Biochemist: A phenylalanine on a strand of our target, mRNA interferase, sits in a site it shares with a tyrosine and nearby leucines. An 86-residue minibinder is modelled against that site.

The target sequence is: MKAELLKRGSIWLVDWSPGRGSEQEGIRPALVVQTDLANQNPKYPNVIIVTISTKGRPLPFHISVTPTALNGLNQISYIKCEQILTISKDRLFRYCGFLEADILKKVDVALKGVLNI

The starting binder is: GKVLTDKEMSRIIKMLGRAQNNPKELDKLLRKYFSPADIKAIKNFYKKNRKGGLSDAGAKEQAYKLELVLLVKSNDKNEEEARRAQ

How do they meet?

Structural biologist: Binder helix 1 lies against target M1, E4 and L5, while helix 4 crosses target L70 and the strand from R94 to F98. Every structure and outcome here is computed, with effects judged from a predicted interface and nothing measured in a lab. Each mutant builds on the best so far, the working design.

Biochemist: What do I13L and K14V do? In helix 1, I13 touches target E4 and L5, and K14 forms a salt bridge with E4.

Structural biologist: Predicted binding is reduced. L13 keeps those neighbours and adds target M1, but V14 only rests against E4. Losing the charge pair is a plausible cause, though neither substitution is isolated.

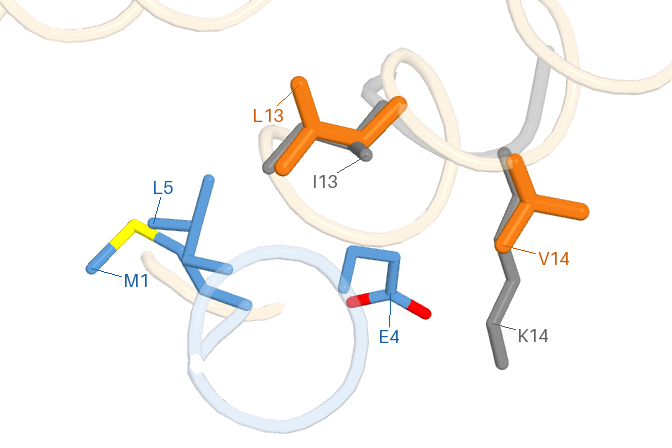
I13L and K14V beside target M1, E4 and L5, with old side chains gray, new ones orange and target residues blue. The close-ups each come from a single predicted structure, whose polar contacts are dashed; the text counts only contacts that most of the models share.

Biochemist: And M9V with K65Y? M9 contacts target M1, and K65, in helix 4, lies against target F98.

Structural biologist: This mutant is predicted to bind far worse. It cannot be placed reliably on the target, so no contacts explain the loss.

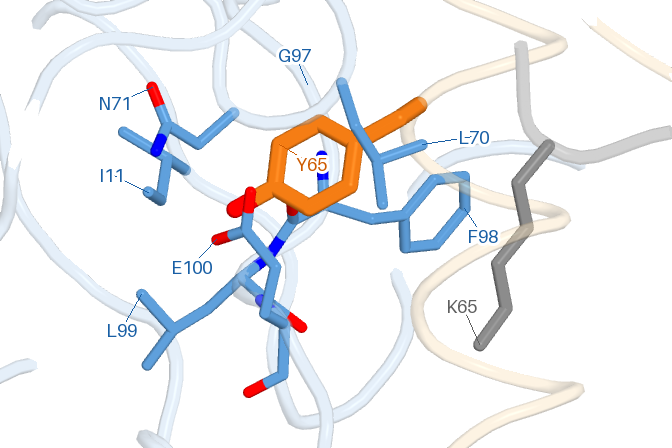
K65Y overlaid on the earlier pose, near target L70, G97 and F98.

Biochemist: Binder S10 hydrogen bonds to target E4 and the M1 backbone. What about S10P?

Structural biologist: Predicted affinity falls sharply, and no dependable pose emerges. Proline lacks the hydroxyl and probably distorts helix 1 too.

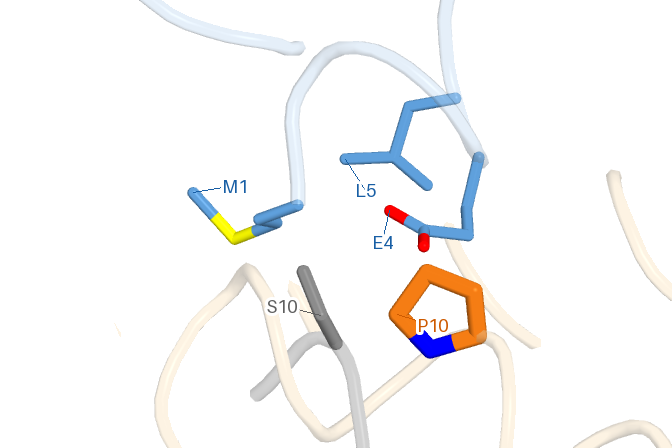
S10P superimposed on the earlier pose, by target M1, E4 and L5.

Biochemist: Q62N shortens a helix 4 residue that just grazes target L70. How does it fare?

Structural biologist: It is a much poorer predicted binder. N62 meets L70 and hydrogen bonds to the target's A101 backbone, while binder D76 loses its salt bridge to target R94. Perhaps the shorter reach pulls the helix out of position.

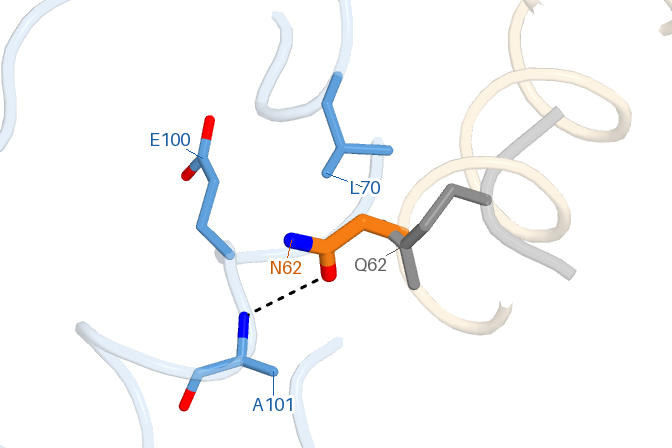
Q62N with target L70, E100 and A101.

Biochemist: What about D6H and I13V? D6 only brushes target M1, while I13 sits against E4 and L5.

Structural biologist: Predicted binding is greatly reduced. H6 stays marginal, V13 hardly reaches E4, the binder shifts, and S10 loses its bond to target M1. Valine's weak helix preference may contribute, but D6H could too.

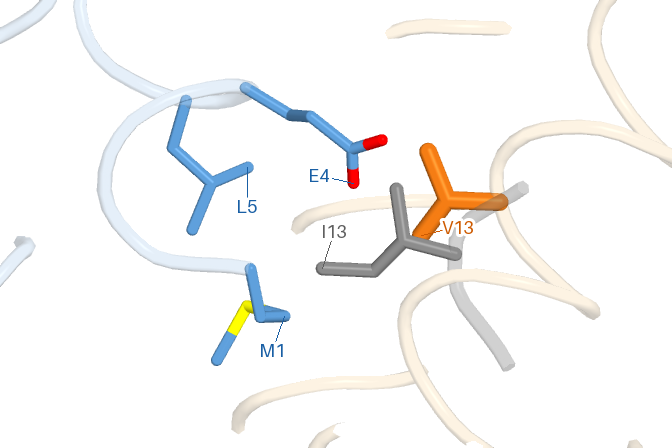
I13V near target M1, E4 and L5.

Biochemist: Binder L68 rests on target L5. What follows from L68D?

Structural biologist: It is expected to reduce affinity severely. There is no trustworthy pose, but burying a carboxylate against leucine would likely be costly, since it sheds water and gains no partner.

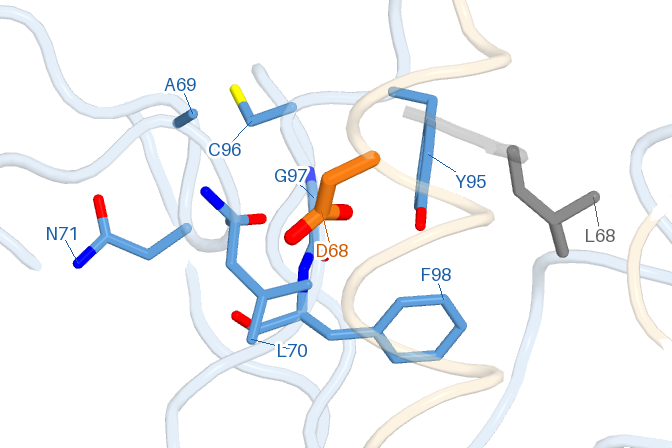
L68D placed on the earlier pose, with target L70, Y95 and F98.

Biochemist: And D76E, where helix 4 contacts target R94 and forms that salt bridge?

Structural biologist: Predicted affinity rises, and this becomes the working design. E76 still lies against R94, though without the salt bridge, so the contacts don't explain the gain. Glutamate's greater helix preference might.

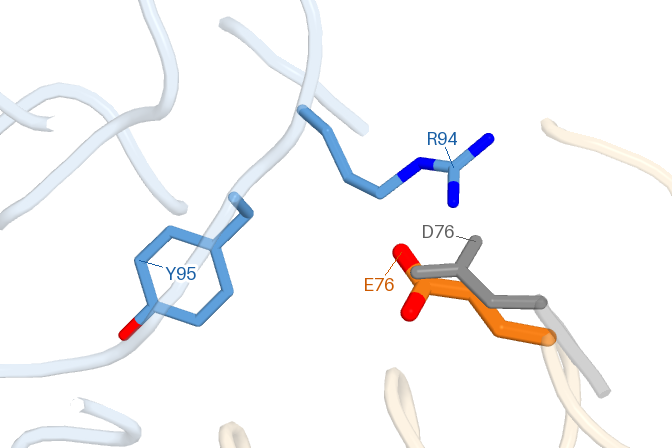
D76E beside target R94 and Y95.

Biochemist: K14Y and L68F put rings where lysine pairs with target E4 and leucine touches target L5. What happens?

Structural biologist: The pair is predicted to bind far worse, with no reliable placement. Lost charge pairing, crowding or both could be responsible.

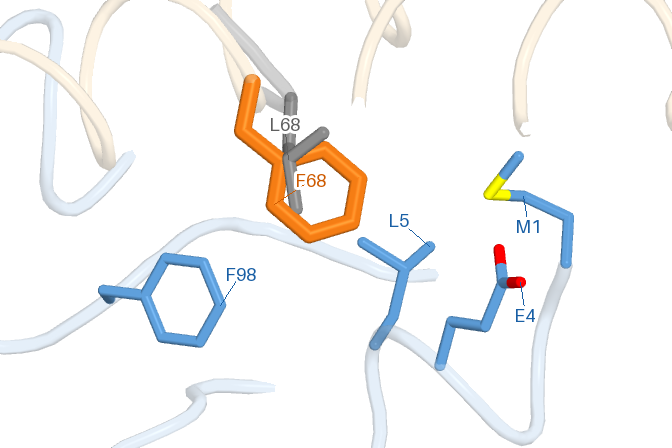
L68F among target M1, E4, L5 and F98.

Biochemist: How about L66A with E76Q? L66 covers target A69 and L70, and E76 meets R94.

Structural biologist: Predicted affinity drops steeply. The binder moves, and neither new residue holds a contact. Less nonpolar surface and no negative charge near the arginine may both matter.

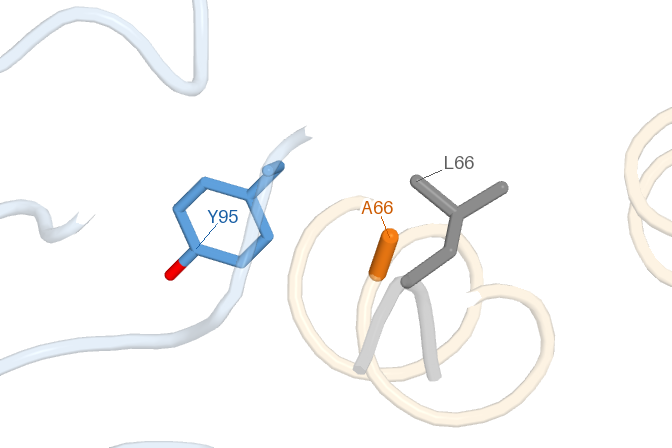
L66A near target Y95, with the old binder overlaid on the new pose.

Biochemist: What does K65Y do alone, replacing the lysine against target F98?

Structural biologist: Predicted binding is greatly reduced, so it needs no help from M9V to do harm. The pose is uncertain; tyrosine may simply be too bulky here.

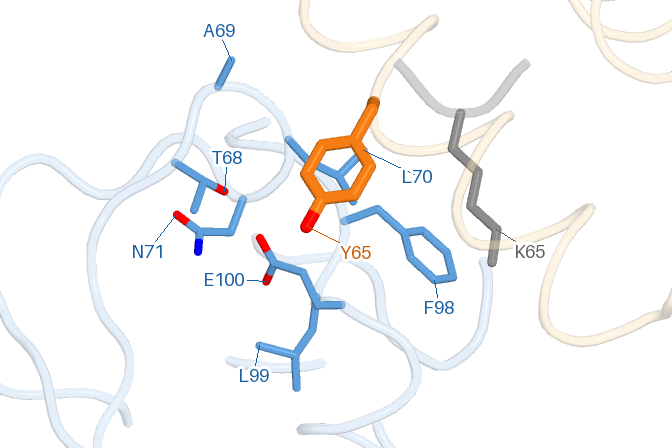
K65Y set on the earlier pose, near target A69, L70 and F98.

Biochemist: And K65H with V69T? K65 touches target F98, and V69 contacts target L70, Y95 and G97.

Structural biologist: That is a better predicted binder, and both substitutions carry forward. H65 stays on F98, while T69 hydrogen bonds to Y95 and the L70 backbone. Binder Q62 and K73 gain bonds to the target backbone at A101 and C96, respectively, though E76 leaves R94. Either histidine's fit or the added polar contacts could account for it.

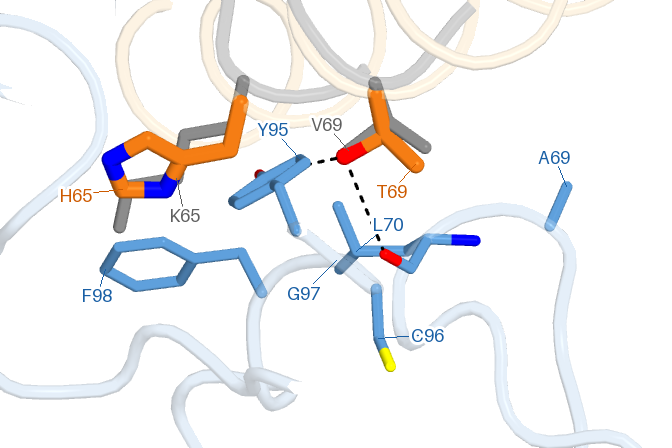
V69T and K65H with target L70, Y95, G97 and F98.

Biochemist: T69V takes away the hydroxyl at that contact with target Y95 and L70. What is the effect?

Structural biologist: Predicted binding is essentially unchanged, and the working design keeps T69. Valine settles against L70, Y95 and G97, apparently serving as well. That points to K65H as the main source of the preceding gain.

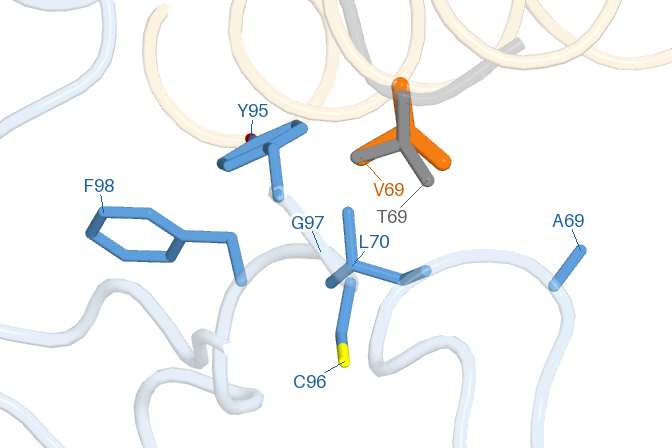
T69V beside target L70, Y95 and G97.

Biochemist: What of I13P and V72L? I13 touches target E4 and L5, and V72, in helix 4, touches L5 and Y95.

Structural biologist: They are expected to reduce affinity greatly. L72 keeps both partners, but P13 retains only E4, and binder S10 and K14 lose their hydrogen bonds and salt bridge. That pattern suggests proline disturbs helix 1, without clearing V72L.

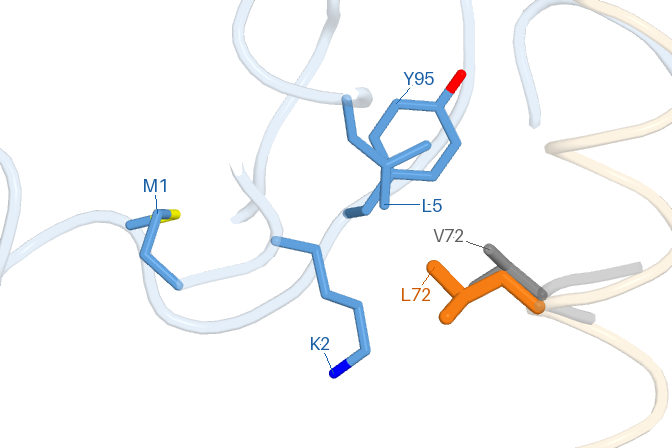
V72L near target M1, K2, L5 and Y95.

Biochemist: And F45A with K73G? F45, in helix 3, contacts target L70, while K73 lies against target C96 and bonds to its backbone.

Structural biologist: This mutant is predicted to bind much worse. Both positions disengage, the pose changes, and Q62 loses its bond to target A101. Removing so much side chain may also loosen the binder's fold.

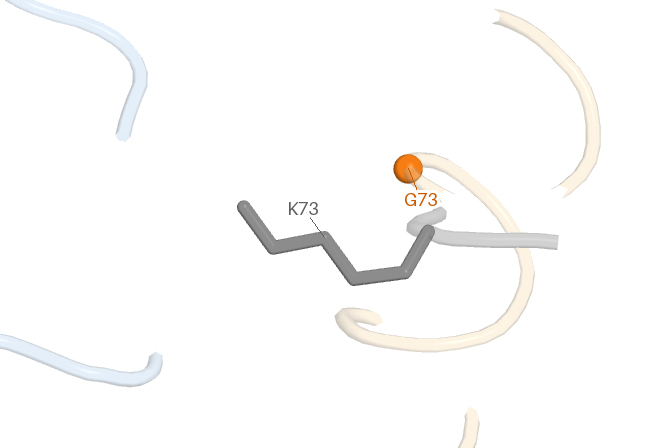
K73G, with the old binder superimposed on the new pose.

Biochemist: How do H65L and L68W fare, where H65 meets target F98 and L68 meets L5?

Structural biologist: Predicted affinity falls a long way. L65 stays on F98, and W68 spreads over target M1, E4, L5 and K7. However, binder I13 loses E4 and L5, and S10 loses its M1 bond, so tryptophan may be pushing helix 1 aside.

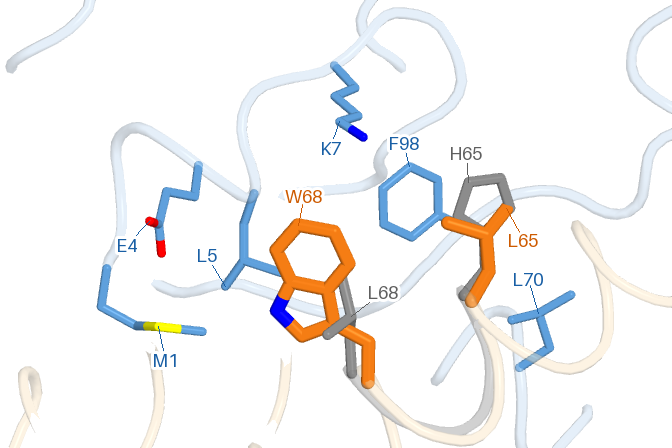
L68W and H65L with target M1, E4, L5, K7 and F98.

Biochemist: I13A trims the residue on target E4 and L5, and H65K restores lysine at the F98 contact. What do they do together?

Structural biologist: Predicted binding stays about level, so neither is kept. A13 touches target M1 and E4, and K65 holds F98. Binder S10 and L68 gain packing, which may offset lost polar contacts, including K14's salt bridge. So neither I13 nor H65 seems indispensable, although the substitutions could be compensating for each other.

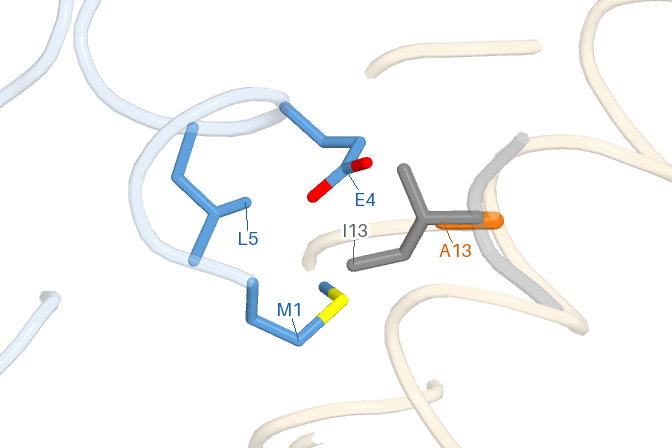
I13A beside target M1, E4 and L5.

Biochemist: And H65S alone, at that same contact with target F98?

Structural biologist: It is a poorer predicted binder. Serine still reaches F98 but probably covers less of the ring.

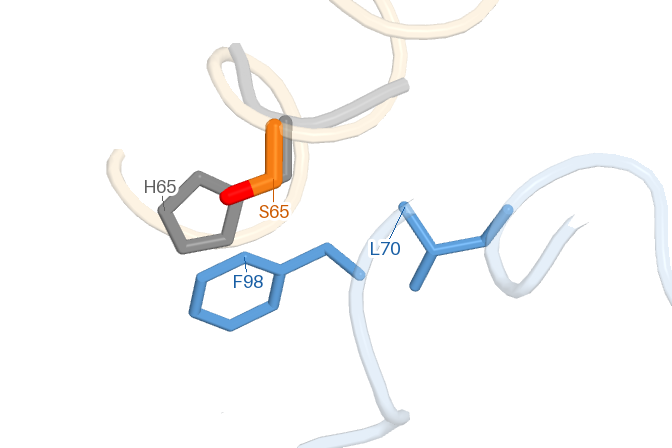
H65S near target L70 and F98.

Biochemist: What about Q62G and V72T? Q62 bonds to the target's A101 backbone, and V72 sits against L5 and Y95.

Structural biologist: Predicted binding is sharply reduced. Neither new residue keeps a stable contact, and as the binder shifts, F45 leaves target L70 and T69 leaves Y95. Glycine may weaken helix 4, and threonine brings a hydroxyl into a nonpolar spot.

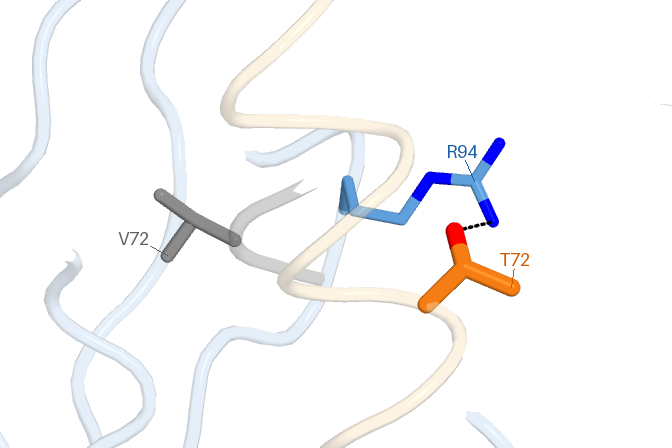
V72T near target R94, with the old binder placed on the new pose.

Biochemist: And F45L with H65Q, where F45 touches target L70 and H65 touches F98?

Structural biologist: Predicted binding is improved, and both join the working design. L45 only skims L70, while Q65 stays on F98. Binder L54 now meets target A101, and Q62 adds contact with E100 and a bond to the L99 backbone. The binder seems to sit more snugly against that target loop, though neither substitution can take sole credit.

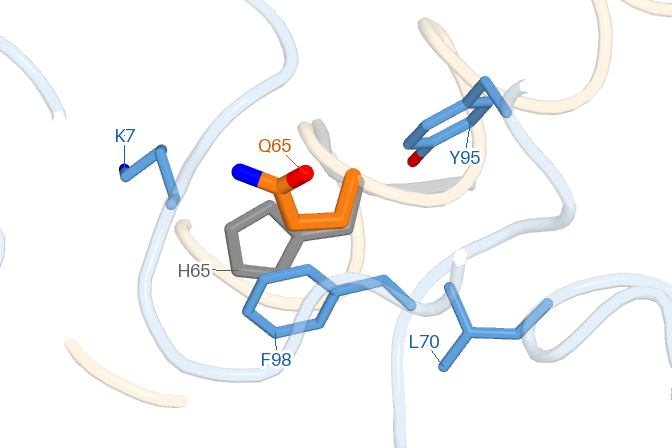
H65Q among target K7, L70, Y95 and F98.

Biochemist: Which design comes out best overall?

Structural biologist: That one, carrying F45L, K65Q, V69T and D76E. It is predicted to bind far better than the start, with a confidently modelled interface.

Its sequence is: GKVLTDKEMSRIIKMLGRAQNNPKELDKLLRKYFSPADIKAIKNLYKKNRKGGLSDAGAKEQAYQLELTLLVKSNEKNEEEARRAQ

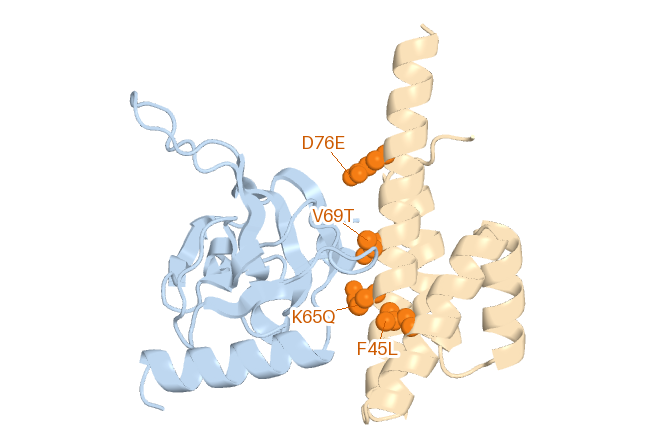
The final complex, with the target pale blue, the binder pale orange and side chains that differ from the start as orange spheres.

Biochemist: So what does this target want from a binder?

Structural biologist: The predictions favor moderately sized nonpolar side chains along helix 4: L66 on target A69 and L70, L68 on target L5, and V72 on target L5 and Y95. Binder position 69 accepts threonine or valine. Against target F98, position 65 does well with histidine, or with glutamine alongside L45; lysine can serve, while serine and especially tyrosine are disfavored.

Around that core, they favor long polar side chains: Q62 reaching the target backbone at L99 and A101, K73 reaching it at C96, and glutamate at 76 beside R94. In helix 1, S10 bonds to target M1 and E4, and K14 pairs with E4, although a design can lose that bridge and hold level. Many of these preferences rest on paired substitutions, so they are tentative. The predictions argue against proline in helix 1, shortening Q62, and aspartate or, probably, large rings at binder position 68.